Interviewer: The target is a DUF4262 domain-containing protein from Alphaproteobacteria: MTPPGKMREVKQNIDAFGQHLFQVFGDAESDAFAYTVGNAEQGLPELLVIGNFPAHIIGLLLNDLGAKMREDGRPLPLGLVDIGWSVPVKIRMSGPAARDRFTIQASQYFGHDTYGVLQVMLCDPKNRYPGEDGCDPRYDVERP

The starting design is a 64-residue minibinder: MSEKIKRIAKLIAESLKEAGENVSVEAILELFEKYGGDLKKVIEELEKKYGKVSELEPILHFFN

A model of the two together, with the target as the first chain:
Amino acid sequence: MTPPGKMREVKQNIDAFGQHLFQVFGDAESDAFAYTVGNAEQGLPELLVIGNFPAHIIGLLLNDLGAKMREDGRPLPLGLVDIGWSVPVKIRMSGPAARDRFTIQASQYFGHDTYGVLQVMLCDPKNRYPGEDGCDPRYDVERP
Amino acid sequence: MSEKIKRIAKLIAESLKEAGENVSVEAILELFEKYGGDLKKVIEELEKKYGKVSELEPILHFFN
Repeated sequence: MTPPGKMREVKQNIDAFGQHLFQVFGDAESDAFAYTVGNAEQGLPELLVIGNFPAHIIGLLLNDLGAKMREDGRPLPLGLVDIGWSVPVKIRMSGPAARDRFTIQASQYFGHDTYGVLQVMLCDPKNRYPGEDGCDPRYDVERP
Repeated sequence: MSEKIKRIAKLIAESLKEAGENVSVEAILELFEKYGGDLKKVIEELEKKYGKVSELEPILHFFN
């Protein structure tokens, strides 16, 4: 039950919950990342987090943000977004590299790569986001 | 008890449940009350009892 069983699971989760989550482990050379599959069926972008954060926290985050998008029928706004935590997340529009290097299973599931991807970025303990001067290297992840 | 602390307690309980520990949100809120809202001390006590809560360190500032 490798590829066909996985895609059946993806479809089942989209049908039941609105999206499926893929979570990819990191290693010494590459950050972990997680992304959604399913929002593009409603004309919405998929969501991507890059970084070595607790998987269950990222899963809750992406499920909450995905559900909000689907409820609103609109993409998340770009920039700082208040999510009820002590700090906001920062949303950016990703380029083609997000689909080419990260959301691979979304492209496989849809059979195309014309969907959008929003990257959800998390700040360091001093409220600095990826790309900002002085951002803690653990948080200063790539922005595909 | 503040809404921020309640939210944190829910996240901790969910983290422990994923690790196989059935700890109630209420039990975690009691630890927050015991330590006057000090998240670091609550985490330290939970780590002593159950282990594996230290994986939350990178995201603790999201809730303080």

How does it sit?

Designer: It has no reliably predicted position on the target. All structures and outcomes here come from a structural model, so they are plausible but untested.

Interviewer: What do the binder substitutions E14L in helix 1 and L56E and I59R in helix 4 do?

Designer: The original residues have no assignable partners. The variant underperforms the starting design in silico. It also lacks a settled position, so contacts cannot explain why.

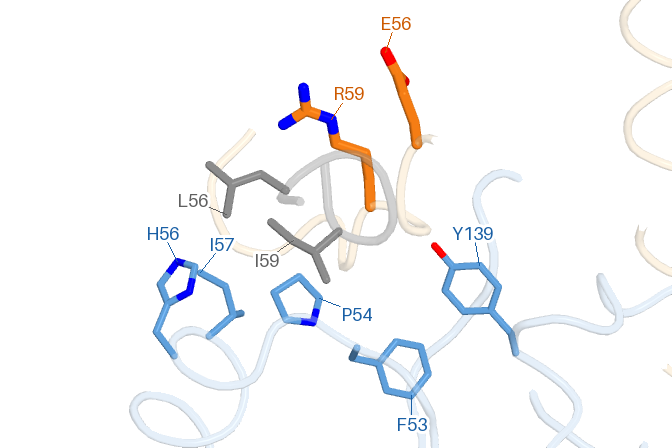
Binder I59R and L56E near target F53, P54, H56, I57 and Y139, with old side chains gray, new ones orange and target residues blue. The close-ups each come from a single predicted structure, whose polar contacts are dashed; the discussion ignores those that don't recur across predictions.

Interviewer: And L56N, F62L and F63L, all in helix 4?

Designer: Again there are no known contacts to start from. Together they are predicted to weaken binding. Placement stays uncertain, leaving the cause open.

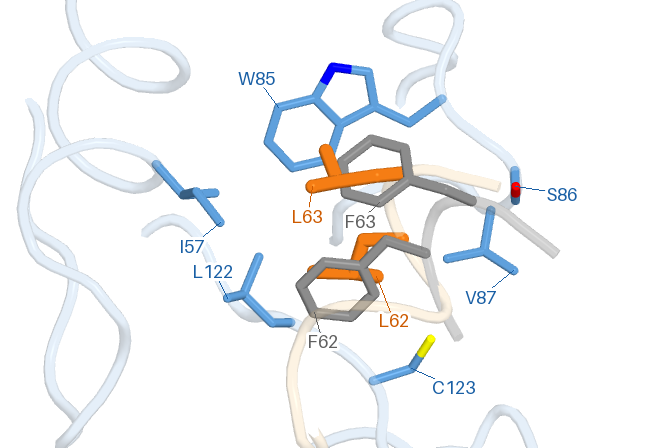
Binder F62L and F63L near target I57, W85, S86 and L122.

Interviewer: What about H61W alone?

Designer: This helix 4 histidine has no defined partner. Tryptophan leaves predicted affinity about the same, and the larger ring does not settle the binder.

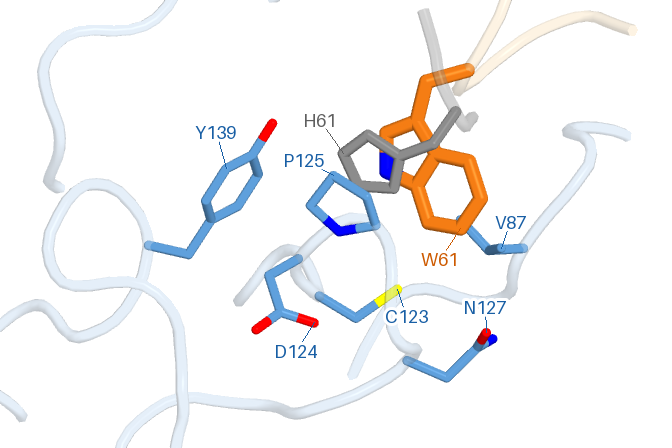
Binder H61W near target C123, D124, P125 and Y139.

Interviewer: E3K reverses a charge in helix 1. Does that matter?

Designer: Binder E3 has no established contact, and the variant performs much like the starting design in silico. Its position remains unresolved.

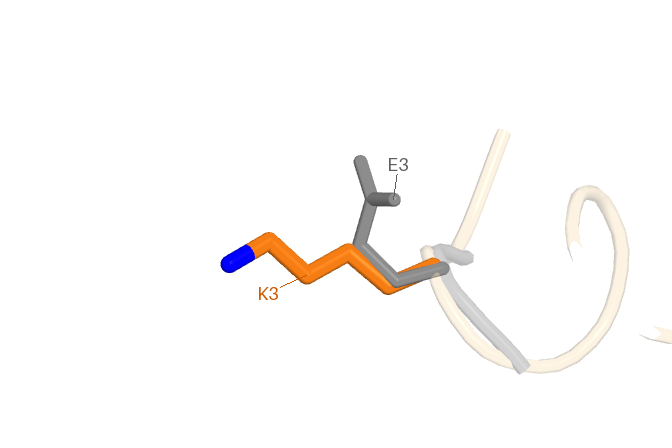
Binder E3K, with the old binder overlaid on the new pose and no target residue close enough to draw.

Interviewer: And P58D, in helix 4?

Designer: The proline has no identifiable partner. Replacing it is predicted to strengthen binding greatly, and this variant becomes the parent sequence, on which further substitutions are made. The binder now takes a defined position, with D58 resting against target P54 and forming a salt bridge with target R138. The charge pairing probably helps, and removing proline, which lacks a backbone NH, may also steady the helix.

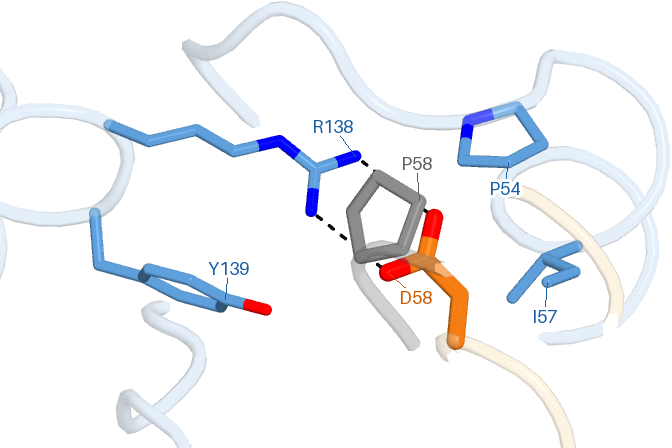
Binder P58D near target P54, I57, R138 and Y139.

Interviewer: What happens with F62A?

Designer: Binder F62 nestles against target I57, W85 and L122, while its backbone hydrogen-bonds to target S86. Alanine is expected to reduce affinity sharply. The defined placement disappears, probably because a methyl group cannot cover the hydrophobic patch that the ring does.

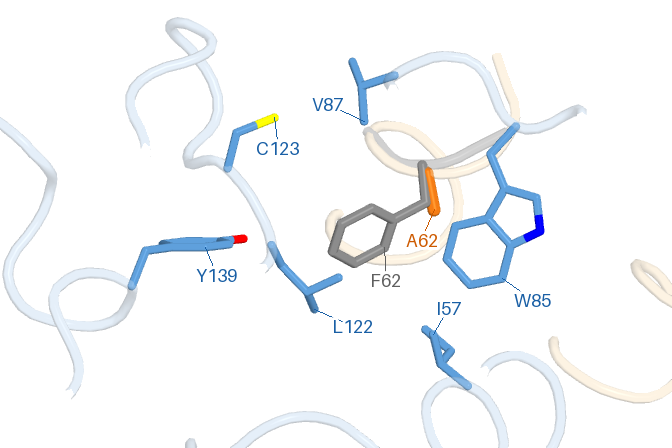
Binder F62A near target I57, W85, V87 and L122.

Interviewer: How about S15A and E18D in helix 1, with E33K in helix 2?

Designer: Binder S15 hydrogen-bonds to target H56, E18 grazes that histidine, and E33 has no lasting partner. The variant outperforms the parent sequence in silico and replaces it. None of the new residues holds a persistent contact, and binder H61 stops packing against target D124, so contacts don't explain the gain. Alanine may favor the helix, but no substitution can be credited individually.

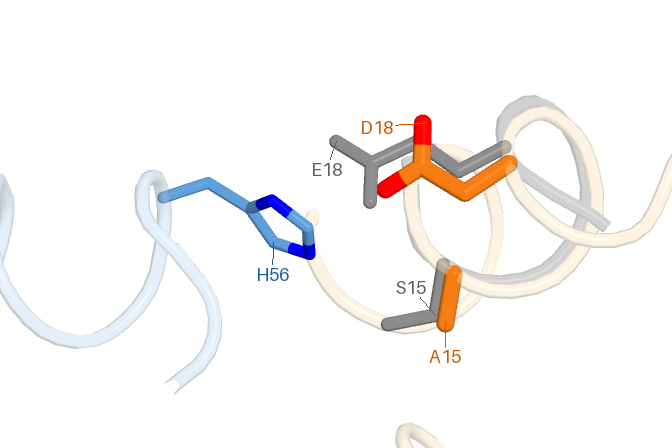
Binder S15A and E18D near target H56.

Interviewer: What if position 18 changes again, with D18F?

Designer: Binder D18 makes no regular contact with the target. Phenylalanine is predicted to destabilize the complex. The ring finds no partner either, and binder K4 loses its hydrogen bond to the backbone of target G84. An exposed hydrophobic group may be a cost with nothing in return.

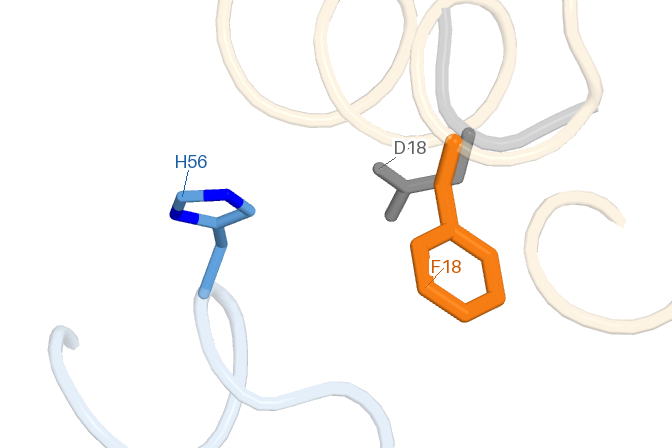
Binder D18F near target H56.

Interviewer: And F62S?

Designer: In this parent sequence, binder F62 still lies against target I57, W85 and L122. With serine, predicted binding is far weaker. As with alanine, the binder has no dependable placement. Serine could make the same backbone bonds to target S86, so the missing ring is the likely cause.

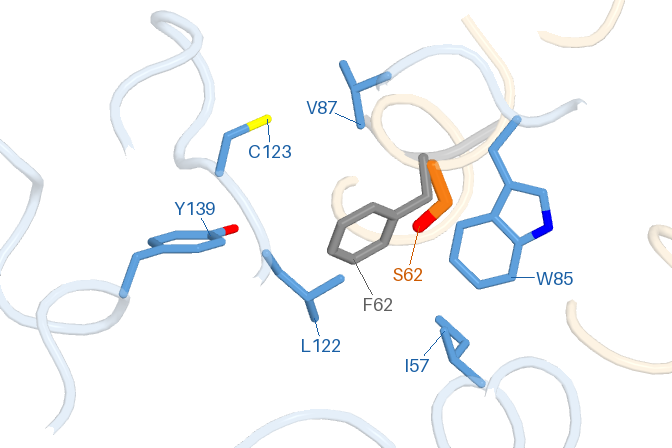
Binder F62S, overlaid on the earlier design's pose, near target I57, W85 and L122.

Interviewer: What about K6E in helix 1, with L60R and H61E in helix 4?

Designer: Binder K6 and L60 have no consistent partners. Binder H61 hydrogen-bonds to the backbone of target C123 and D124 and leans against target P125 and Y139. The combination is predicted to destabilize the complex severely. The model can no longer place the binder. Glutamate may be repelled by target D124, though the other substitutions could disturb the binder's fold.

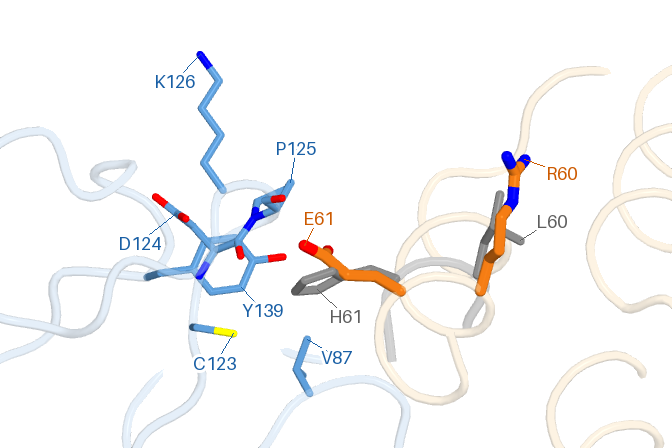
Binder H61E and L60R, overlaid on the earlier design's pose, near target C123, D124, P125 and Y139.

Interviewer: D58E, F62V and F63Y each keep some of the original chemistry. How do they fare?

Designer: Binder D58 meets target P54 and R138, F62 covers the hydrophobic patch, and F63 lies against target L60 and W85, with a backbone bond to S86. This variant underperforms by a wide margin in silico.

Binder E58 touches target P54, I57 and Y139 and hydrogen-bonds to Y139, but the salt bridge is gone. Binder V62 retains target W85 and a backbone bond to S86, losing I57 and L122, while Y63 keeps only W85. Binder L11 and I59 gain contacts with target L60 and I57, respectively. These apparently cannot offset the losses, although the blame cannot be divided.

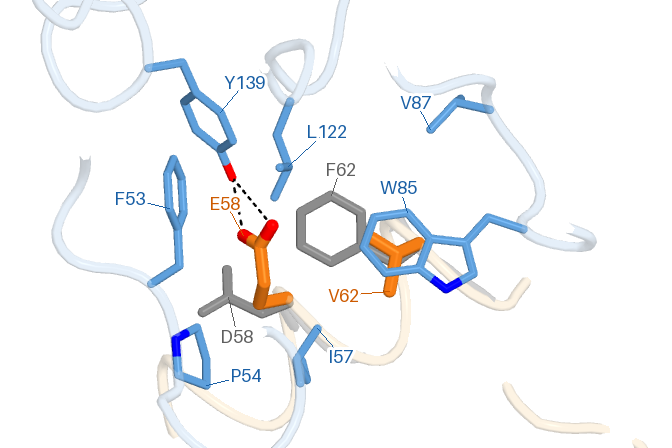
Binder F62V and D58E near target P54, I57, W85, L122 and Y139.

Interviewer: And L11V, K33E and H61Q?

Designer: Binder L11, in helix 1, sits against target H56 and I57, K33 has no stable partner, and H61 engages the target loop from C123 to P125, plus Y139. A large drop in affinity is expected.

Binder V11 touches target H56 and L60, while binder I59 and F63 pick up target I57. Binder E33 stays unengaged. Binder Q61 keeps the hydrogen bonds and the target P125 contact, but hydrogen-bonds to Y139 instead of packing against it. Losing the ring or shortening the leucine may loosen the fit, and reversing the charge at 33 could also contribute.

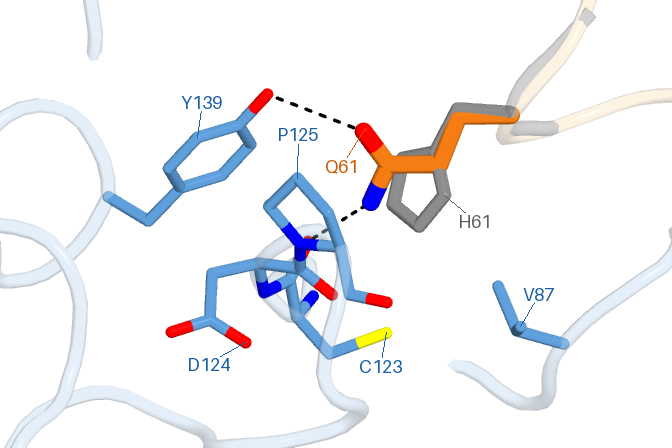
Binder H61Q near target C123, D124, P125 and Y139.

Interviewer: What does K10V do in helix 1?

Designer: Binder K10 has no sustained contact. Predicted binding is essentially unchanged, and the parent sequence stays. Valine doesn't engage the target either, which probably explains the tolerance.

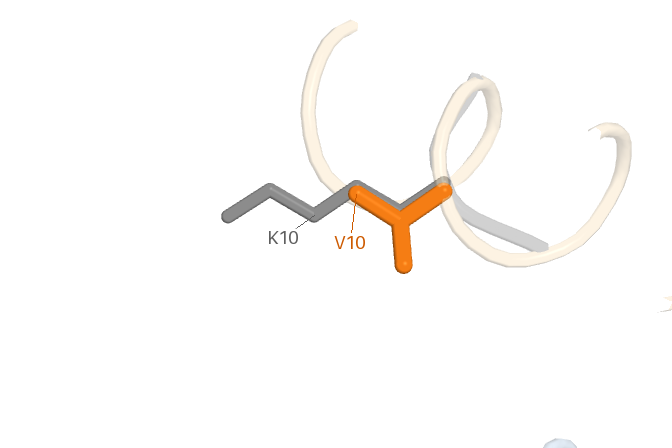
Binder K10V, with no target residue close enough to draw.

Interviewer: How about D58S, F62W and F63Y?

Designer: Binder D58 supplies the salt bridge to target R138, and the phenylalanines share target W85. These substitutions are predicted to weaken binding drastically. No reliable placement remains. Serine lacks the charge, tryptophan may be too bulky, and tyrosine adds a hydroxyl near hydrophobic residues, but their effects are not separated.

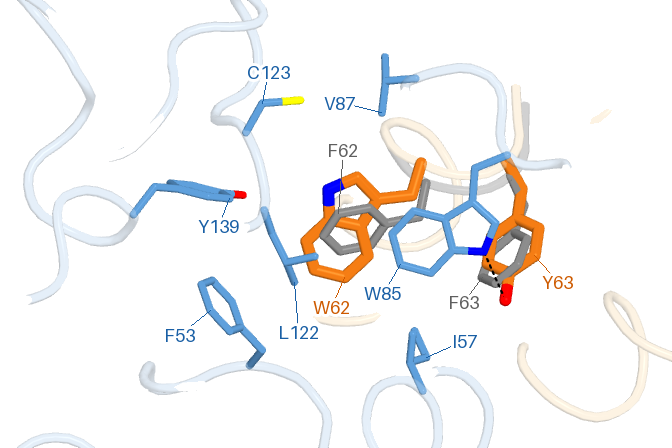
Binder F62W and F63Y near target I57, W85 and L122.

Interviewer: And K4L and E14R in helix 1, with N64T at the C-terminus?

Designer: Binder K4 hydrogen-bonds to the backbone of target G84, E14 rests against target H56, and the backbone of N64 bonds to target S86. The variant underperforms in silico.

Binder L4 only brushes target G84. Binder R14 keeps the H56 contact and adds a hydrogen bond to it, T64 keeps the S86 bond, and H61 gains a backbone bond to S86. Losing the lysine's hydrogen bond may matter, though the contacts give no clear explanation.

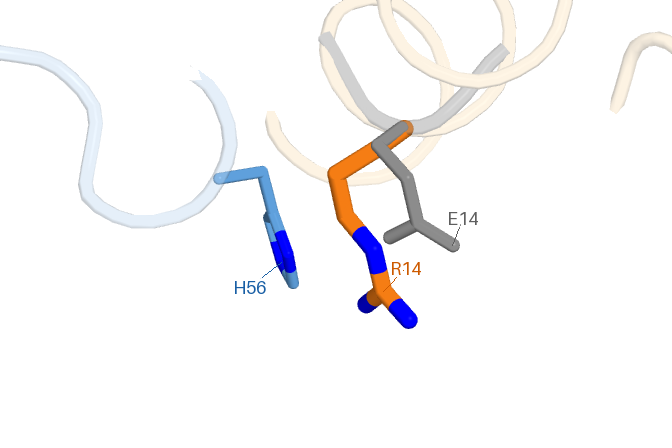
Binder E14R near target H56.

Interviewer: What about R7Y and D18F in helix 1, with E55W in helix 4?

Designer: Binder R7 lies along target L60 and forms a salt bridge with target D64. Binder D18 is unengaged, and E55 touches target P54. The variant is expected to reduce affinity substantially.

Binder Y7 keeps target L60 and bonds to the H56 backbone, but loses the salt bridge. Binder F18 again finds no partner, while W55 spreads over target F53, P54, R138 and Y139. Binder E14 gains contacts with target P54, A55 and H56. However, binder K4 loses target G84, D58 loses P54, and H61 loses its C123 bond. The bulky rings may shift the binder off its existing anchors, and D18F is already unfavorable alone.

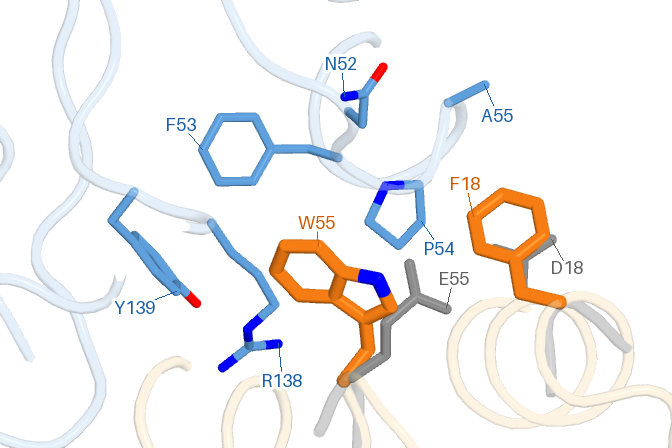
Binder E55W and D18F, with the old binder overlaid on the new pose, near target F53, P54, R138 and Y139.

Interviewer: Which design comes out best overall?

Designer: The one carrying P58D, S15A, E18D and E33K: MSEKIKRIAKLIAEALKDAGENVSVEAILELFKKYGGDLKKVIEELEKKYGKVSELEDILHFFN

It far outperforms the starting design in silico, with a confidently predicted interface.

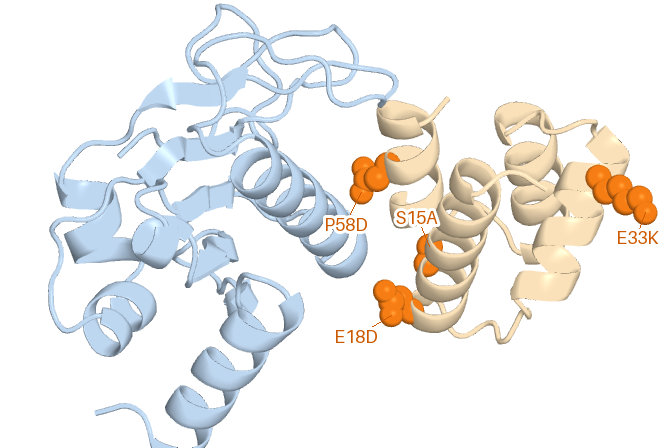
The final complex, with the target pale blue, the binder pale orange and side chains that differ from the start as orange spheres.

Interviewer: So what does this target want from a binder?

Designer: The predictions favor helix 4 carrying aspartate at 58, opposite target R138, and phenylalanine at 62, against target I57, W85 and L122. These have the clearest support, from single substitutions. The binder's C-terminal backbone also hydrogen-bonds to target S86.

With less certainty, they favor binder H61 against the target's C123 to P125 loop and F63 against target L60 and W85. In helix 1, they favor K4 for the target G84 backbone, R7 for target D64, and L11 for target H56 and I57.

They argue against proline at binder position 58, small residues at 62, phenylalanine at 18, and combinations that trade salt bridges or close hydrophobic packing for extra contacts elsewhere.